Sequence changes in a minibinder against a Kocuria DUF4352 protein

The target is a DUF4352 domain-containing protein from Kocuria, possibly a single domain of it.

Target sequence: MAAGSDERVLTFAVKDIEVDPACTGEFAGEPEVGHFVAVDIEAETAAQPTFDEAMQGQDYQFNPFSWKFIDANGTTANSVTSDGTYSCFSEAETLPDMIGAAERVTGKLVLDIPTTEGILVYEDPISGTAWEWNIPA

Starting binder sequence: GNYFPWYKILMLGKLEDEIVKKTVYVPREEMEDGSTLYNLILAFLRELRELDPEQEEPPKIRVFPIPVESPEEEQQ

A model of the two together, with the target as the first chain:
């Protein structure tokens, strides 16, 4: 395990989770999987050199592939994104894709999940640590 | 650490109140050439103009380069 994984590259909080949000983006589309879920995130990244030591020159991403949804029957969803998840909100409201060292960011991340009850999971690819939230919250 | 060999280039354009969508898959190494994305955007803008040839202003667009493991066939 790299040394940076023990020092936390990222500190974040989920400030709100809204099932079936009203999309306000100019290019808003419709869910393809089932239901949009908007996750309000506030995040802060480590300063240099800690950040680059852990990230090996890459920016941090809340990559959609690091999110999972487990429904009320215990079934993991095949997908948690669709084309509409990218355009539900304006760029100004959306969490930045790429987060560099010593940044503090806020914004919405949108997922598309098949049902409205279950568990949302984020697994940080750097540390392997995972967090869970009930849906509905 | 994730390596994704492809980009899904999702392009959205606004015509009146209708959203036009186009998806193109591009190998990761081709995205290092800035002209690849630029040419895709120009082609999309031309398609939008053909759909509404009376409009004088450029259509509004949003473009999302999404890293993916493999191309997907378009369903529609």
């Amino acid at each position: 395990m790299a040394a940076g994984s023990d020092e936390r590259v990222l500190t974040f909080a989920v400030k709100d989770i809204e099932v079936d949000p009203a999309c306000t983006g100019e290019f808003a589309g419709e869910p393809e999987v089932g239901h949009f879920v908007a996750v309000d995130i506030e995040a802060e990244t480590a300063a240099q050199p800690t950040f680059d030591e852990a990230m090996q020159g890459q920016d941090y991403q809340f990559n959609p592939f690091s999110w999972k949804f487990i429904d009320a029957n215990g079934t993991t969803a095949n997908s948690v994104t669709s084309d509409g998840t990218y355009s539900c909100f304006s760029e100004a409201e959306t969490l930045p894709d790429m987060i560099g060292a010593a940044e503090r960011v806020t914004g919405k991340l949108v997922l598309d999940i098949p049902t409205t009850e279950g568990i949302l999971v984020y697994e940080d690819p750097i540390s392997g640590t995972a967090w869970e939230w009930n849906i509905p919250a | 650490g994730n390596y994704f060999p492809w980009y899904k280039i999702l392009m959205l354009g606004k015509l009146e109140d209708e959203i036009v969508k186009k998806t193109v898959y591009v190998p990761r190494e081709e995205m290092e050439d800035g002209s690849t994305l630029y040419n895709l955007i120009l082609a999309f803008l031309r398609e939008l103009r053909e759909l509404d040839p009376e409009q004088e202003e450029p259509p509004k667009i949003r473009v999302f380069p999404i890293p993916v493991e493999s191309p997907e066939e378009e369903q529609q």

All structures and effects on binding here are computed predictions, not measurements.

The first variant is G13Y/F64M, and its predicted binding is weaker than that of the starting design. Binder F64 lies against target Y86 and S87, whereas methionine keeps only Y86, and Y13, like the glycine, only grazes target F27. Binder K14 also loses its hold on target E26, which may outweigh small gains elsewhere. The starting sequence remains the working design.

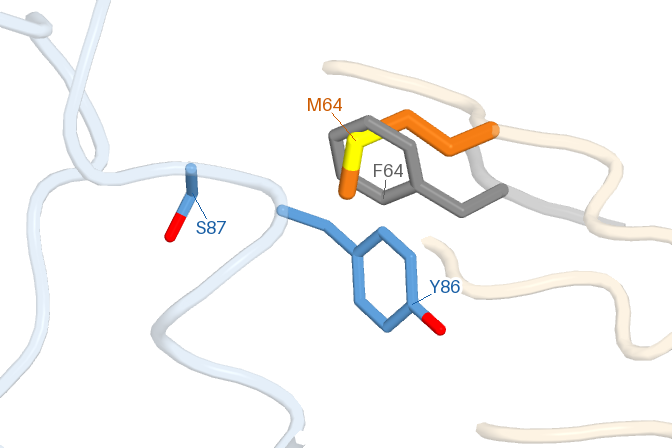
F64M beside target Y86 and S87, with the old side chain gray, the new one orange and target residues blue. Each close-up shows one of several predicted models, with close polar atoms joined by dashes; the text counts only contacts that most of the models share.

Introducing P65L/E69R is predicted to raise binding, and this variant becomes the working design. Neither position makes a lasting target contact before or after, so contacts do not explain the gain. One possibility is that replacing proline, which lacks a backbone NH, regularizes the binder's third strand.

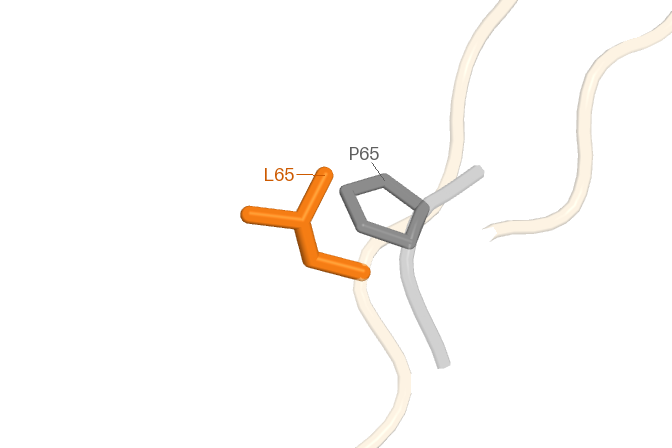
P65L, with no target residue close enough to draw.

With E16K/R46E/L65P, predicted binding deteriorates sharply, and the model finds no reliable bound arrangement. None of these binder positions has a persistent target contact in the working design. Proline 65 was compatible with binding in the starting sequence, so its return alone seems an insufficient explanation.

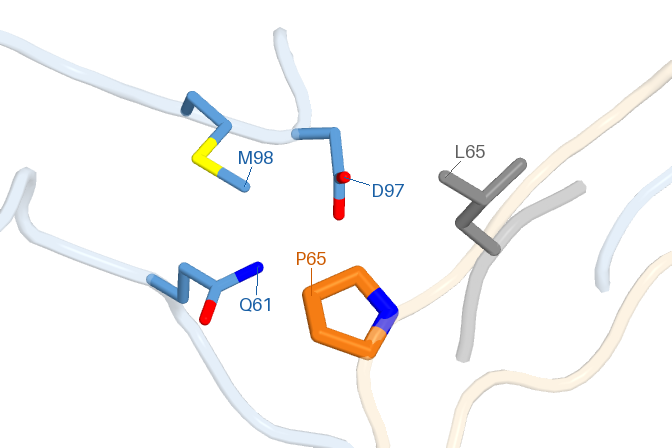
L65P overlaid on the earlier pose, near target Q61, D97 and M98.

The K8L/L12V/I61V/R62F variant is predicted to bind far more weakly than the working design and cannot be placed with confidence. It removes binder K8's salt bridge to target D83 and shortens two side chains near target F27. It also replaces R62, which contacts target F27 and E91 and hydrogen-bonds to the F89 backbone, a bond that a phenyl ring cannot supply.

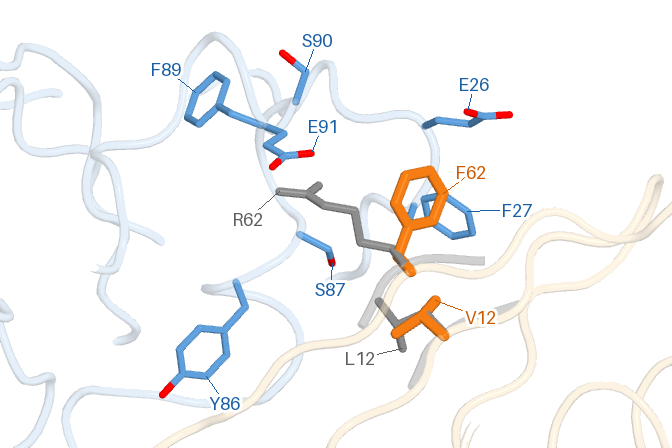
R62F and L12V overlaid on the earlier pose, near target F27, Y86, F89 and E91.

Introducing L10H/G13V is expected to lower binding greatly, leaving no dependable model of the complex. Binder L10 rests against target D83, and G13 lies at the edge of target F27. A polar ring may fit poorly in place of leucine, or valine may strain a backbone suited to glycine.

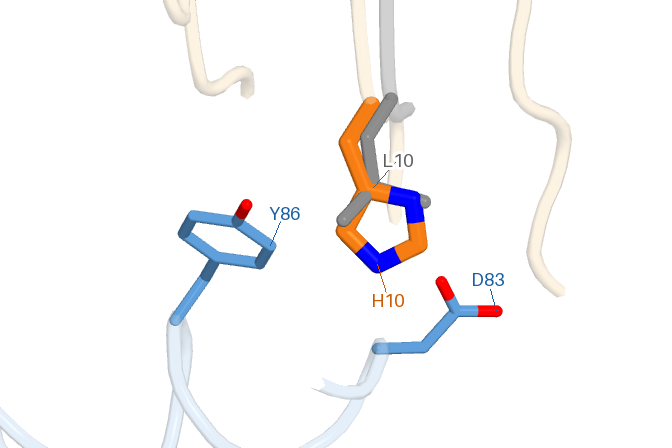
L10H near target D83 and Y86.

For K8N/L10G, computed binding again falls steeply, with no credible docking. Both original binder residues contact target D83. Asparagine lacks lysine's charge and reach, and glycine removes the leucine side chain while tending to destabilize a strand, so this part of the interface plausibly loses both attraction and shape.

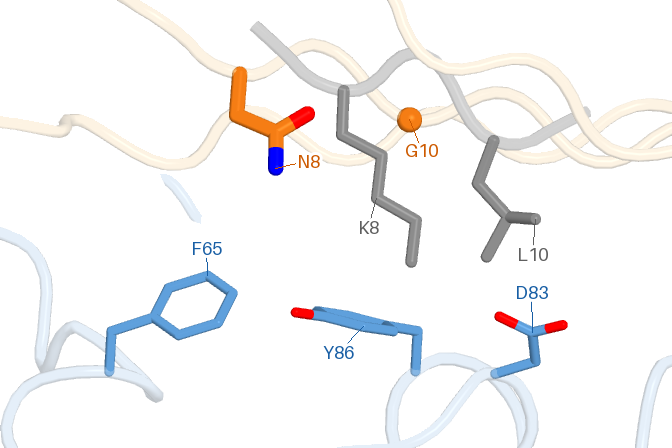
L10G and K8N near target F65, D83 and Y86.

The R46E/E56K/F64R/P67A variant has stronger predicted binding and becomes the working design. R64 retains the phenylalanine's contact with target Y86, hydrogen-bonds to that residue's backbone and adds a salt bridge to target D97. Binder P67 only brushed the target, but A67, with a free NH, forms backbone hydrogen bonds to target Q61 and N63. Binder Y7 now meets target M98, and L10 shifts from target D83 to Y86. Positions 46 and 56 stay clear of the target, so F64R and P67A are the likeliest contributors, though neither is isolated.

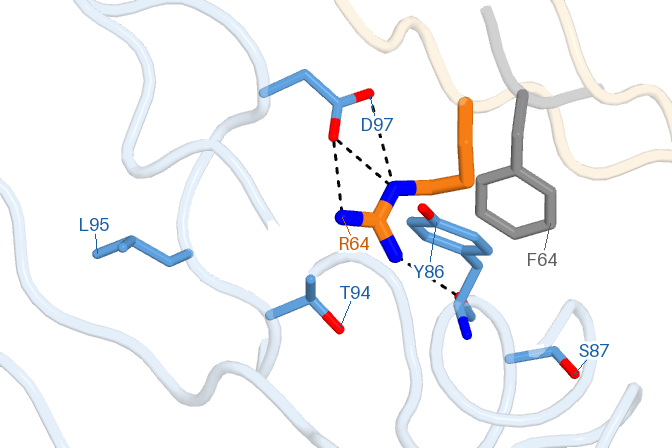
F64R among target Y86, S87, T94, L95 and D97.

Introducing N2D/Y7F/K60N/L65Q leaves predicted binding essentially intact, and the working design is retained. Binder F7 still contacts target M98, suggesting that the tyrosine hydroxyl is dispensable, and N60 trades a salt bridge to target E26 for a hydrogen bond. Q65 preserves the backbone hydrogen bonds that L65 now makes to target Q61 and D97, while D2 gives up only marginal contacts.

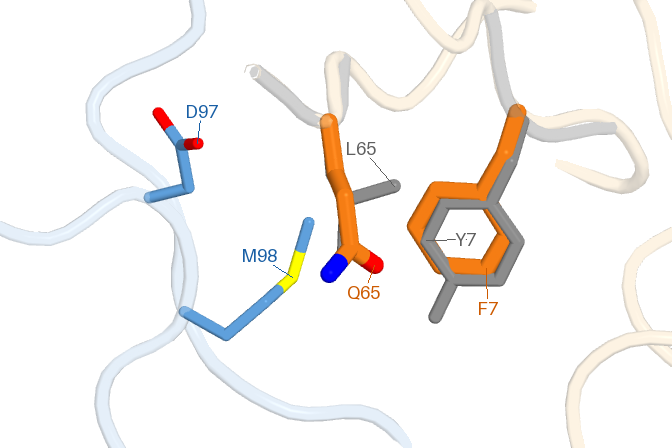
L65Q and Y7F near target D97 and M98.

With K14E/V68I, predicted binding drops severely, and the binder has no well-defined position. Binder K14 hydrogen-bonds to the backbone of target E26 and lies against F27. Glutamate cannot donate that bond and brings negative charge to an acidic loop. This seems a likelier cause than the conservative change at V68, which only skims target F65.

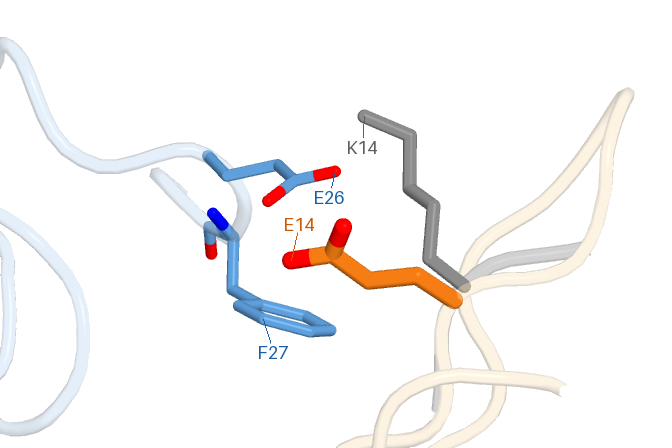
K14E overlaid on the earlier pose, beside target E26 and F27.

The L12A/L65Y variant is predicted to bind more weakly than the working design. Binder Y65 reproduces the leucine's contacts with target Q61 and D97. A12 still reaches target F27 but offers much less nonpolar surface, which may account for the decline, and binder K21 loses some contact with target D83.

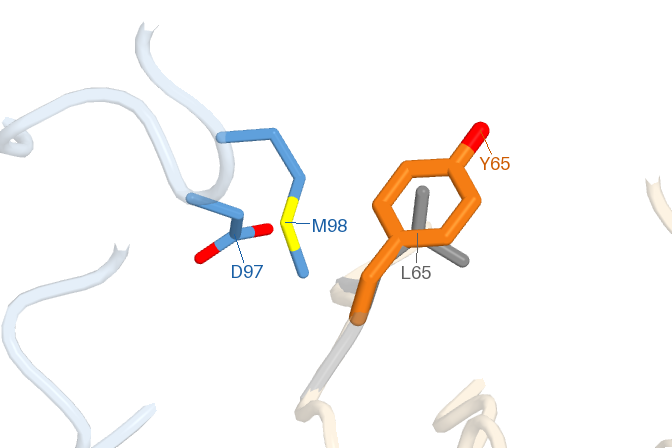
L65Y near target D97 and M98.

Introducing Y7L/I61F is expected to leave binding about the same, and neither change is kept. Binder L7 makes only glancing contact with target M98, while F61 remains as peripheral to target F27 as the isoleucine was. Close contact with M98 therefore appears to matter little.

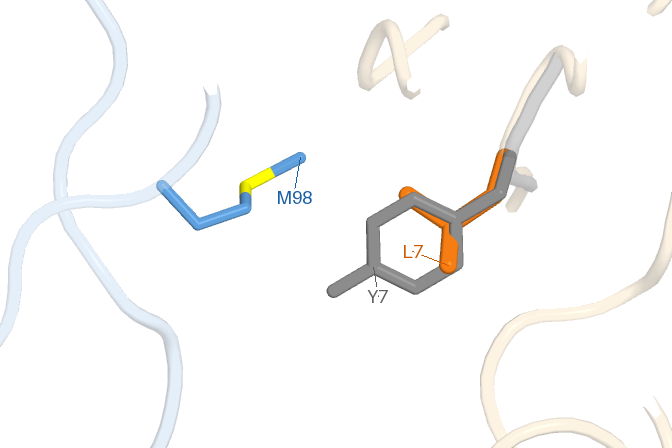
Y7L beside target M98.

For I19F/R62Y/E74K, computed binding deteriorates greatly, and no trustworthy complex emerges. Binder I19 and R62 both contact target F27, and E74 lies against target F65. Tyrosine lacks the positive charge that suits nearby target E91 and is unlikely to reproduce the arginine's hydrogen bonds to target F89 and T94. Both aromatic replacements of R62 thus accompany large losses, though alongside other changes.

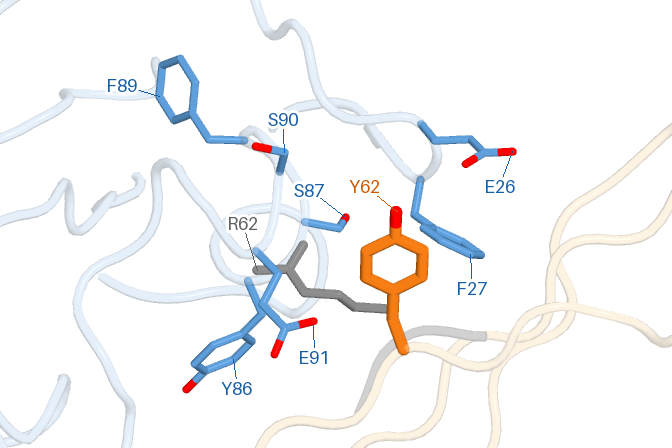
R62Y overlaid on the earlier pose, near target F27, Y86, F89 and E91.

The G1V/L12N/K14R/R64Y variant has far weaker predicted binding, although it still docks. Binder Y64 keeps the contacts with target Y86 but forfeits the salt bridge to D97, and binder K21 loses its bridge to target D83. N12 places a polar amide against target F27. These effects probably dominate, since R14 retains the lysine's contacts and position 1 remains marginal.

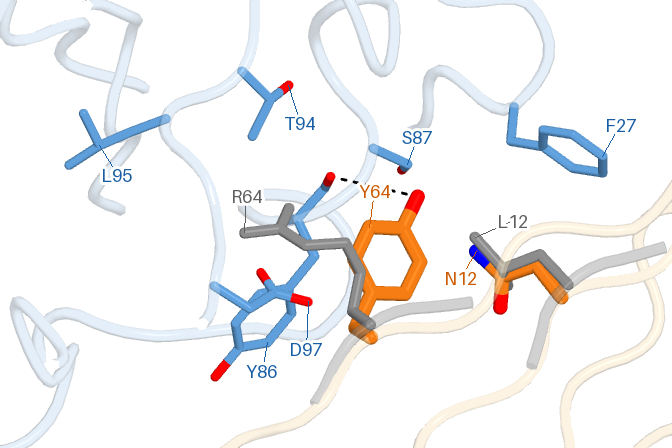
R64Y and L12N near target F27, Y86, S87 and D97.

Introducing L10V/K21L/R64E/E74V is predicted to lower binding drastically, with no convincing bound structure. The binder loses the partners for two salt bridges, K21 to target D83 and R64 to target D97, and E64 would probably repel D97. The valines also replace residues that contact target Y86 and F65, so no single cause can be assigned.

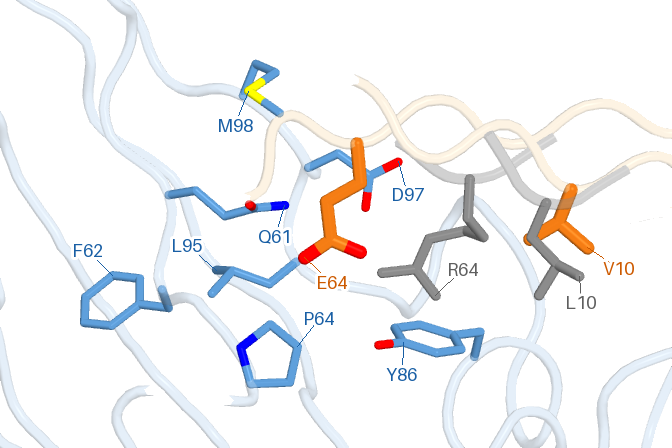
R64E and L10V overlaid on the earlier pose, near target Y86, L95 and D97.

With N2W/L12F/S70E, predicted binding improves, and this variant becomes the working design. Binder N2 scarcely reached the target, whereas tryptophan spreads across target M55, Q58, Y60, Q61, P125 and I126. F12 keeps the leucine's contact with target F27 and extends to Y86 and S87, placing a ring against two aromatic side chains. Position 70 stays out of contact. Either new ring could explain the gain.

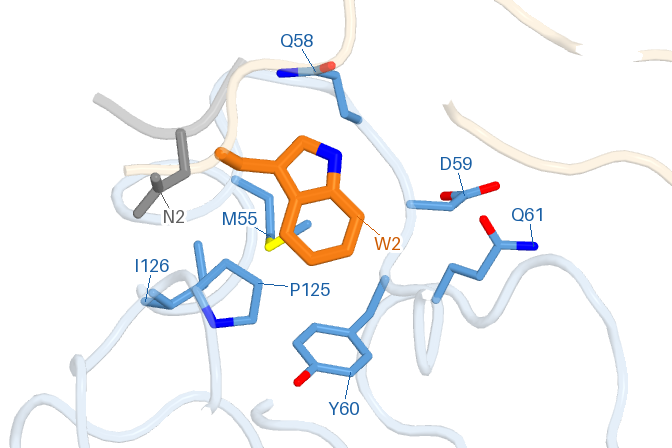
N2W against target M55, Q58, Y60, Q61, P125 and I126.

The L10F/K14Y/K21Y/A67E variant is predicted to bind far more weakly than the working design, and its placement is unresolved. Tyrosines replace the binder lysines that engage target E26 and D83, and F10 may crowd target D83 and Y86. E67 could in principle keep the alanine's backbone bonds to target Q61 and N63, but it adds negative charge near an already acidic surface.

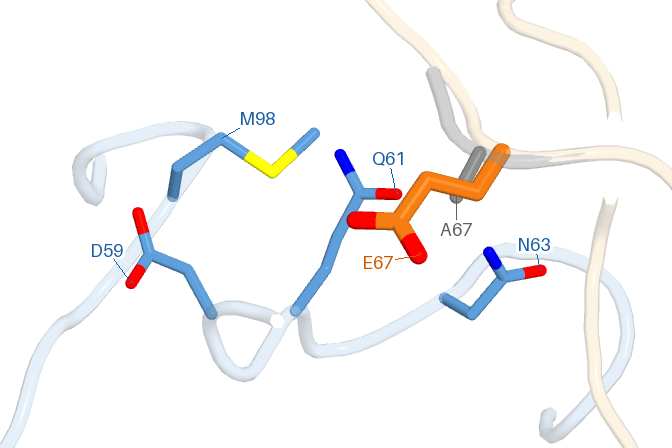
A67E overlaid on the earlier pose, near target D59, Q61, N63 and M98.

Introducing W2N/K8R leaves computed binding roughly unchanged, so the working design stands. The tryptophan's broad contact shrinks to a light touch on target Q58. Binder K8 has by now drifted from target D83, and arginine restores that salt bridge. Either the bridge compensates, or W2 contributes less than its footprint suggests.

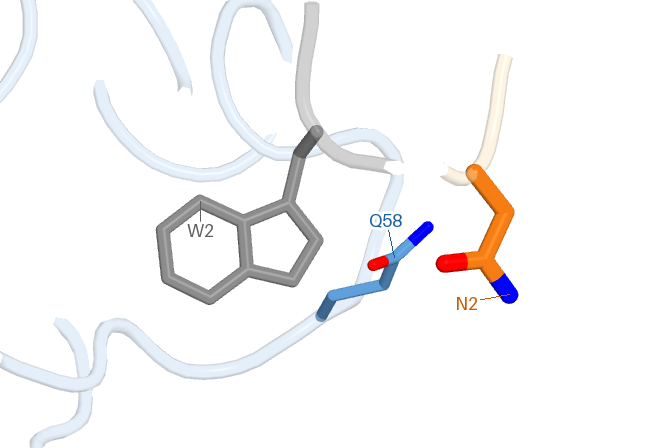
W2N near target Q58, with the old binder overlaid on the new pose.

For W2P/L65I/V68A, predicted binding holds steady, and the changes are not adopted. Binder P2 only grazes target Q58, and A68 largely withdraws from target F65. I65 keeps the backbone bonds to target Q61 and D97 and adds contact with M98. Losing W2 again without evident cost points to L12F as the likelier source of the earlier gain.

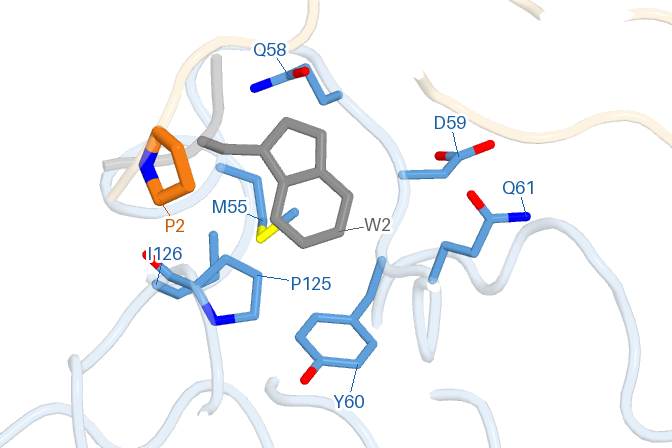
W2P near target M55, Q58, Y60, P125 and I126.

The W2N/Q55R variant has predicted binding on par with the working design, which is retained. Binder N2 here hydrogen-bonds to target A54, Q56 and Q58 and touches I126, while binder Y3 and F4 also engage Q58. Binder position 55 stays off the interface. The N-terminal loop seems able to exchange nonpolar contact for polar bonds at little cost.

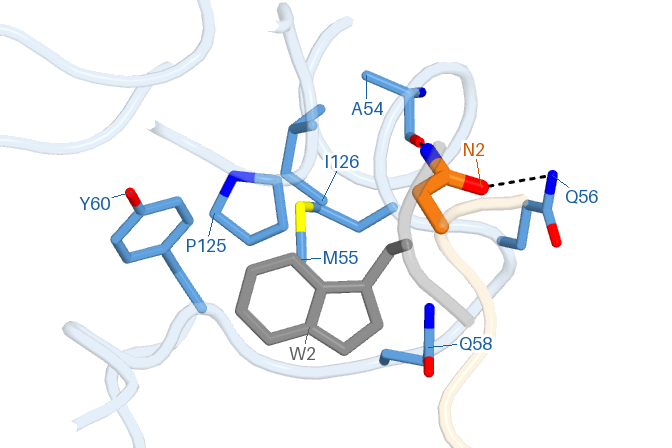
W2N among target A54, Q56, Q58 and I126.

The best design overall carries P65L/E69R, R46E/E56K/F64R/P67A and N2W/L12F/S70E. It has a confidently modelled interface and is predicted to bind far better than the start.

Final binder sequence: GWYFPWYKILMFGKLEDEIVKKTVYVPREEMEDGSTLYNLILAFLEELRELDPEQKEPPKIRVRLIAVREPEEEQQ

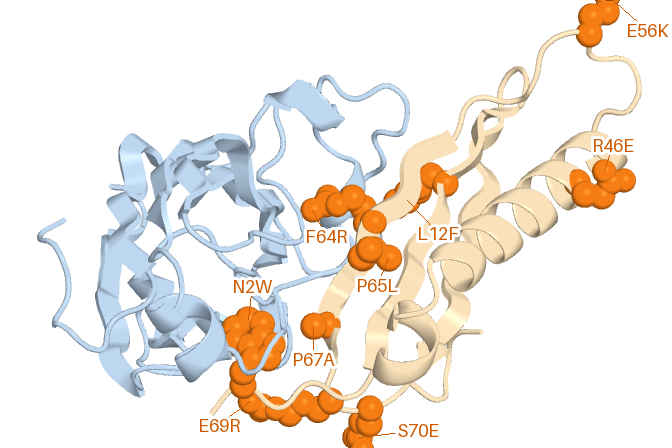
The final complex, with the target pale blue, the binder pale orange and side chains that differ from the start as orange spheres.

Because every variant combines changes, preferences at single positions are inferences. The predictions favor a binder that covers target F27 and Y86 with nonpolar side chains: phenylalanine at 12, leucine at 10 and isoleucine at 19. Around these, they favor long, positively charged residues, with binder K14 at the backbone of target E26, K21 at D83, R62 at F89, E91 and T94, and R64 at Y86 and D97. They also favor non-proline residues at binder positions 65 and 67, whose backbones bond to target Q61, N63 and D97. Binder positions 2, 7 and 60 appear tolerant. The changes to avoid, on these predictions, are small or polar residues at 12, replacement of L10, aromatic residues at 62, and neutral or acidic substitutes for K14, K21 and R64.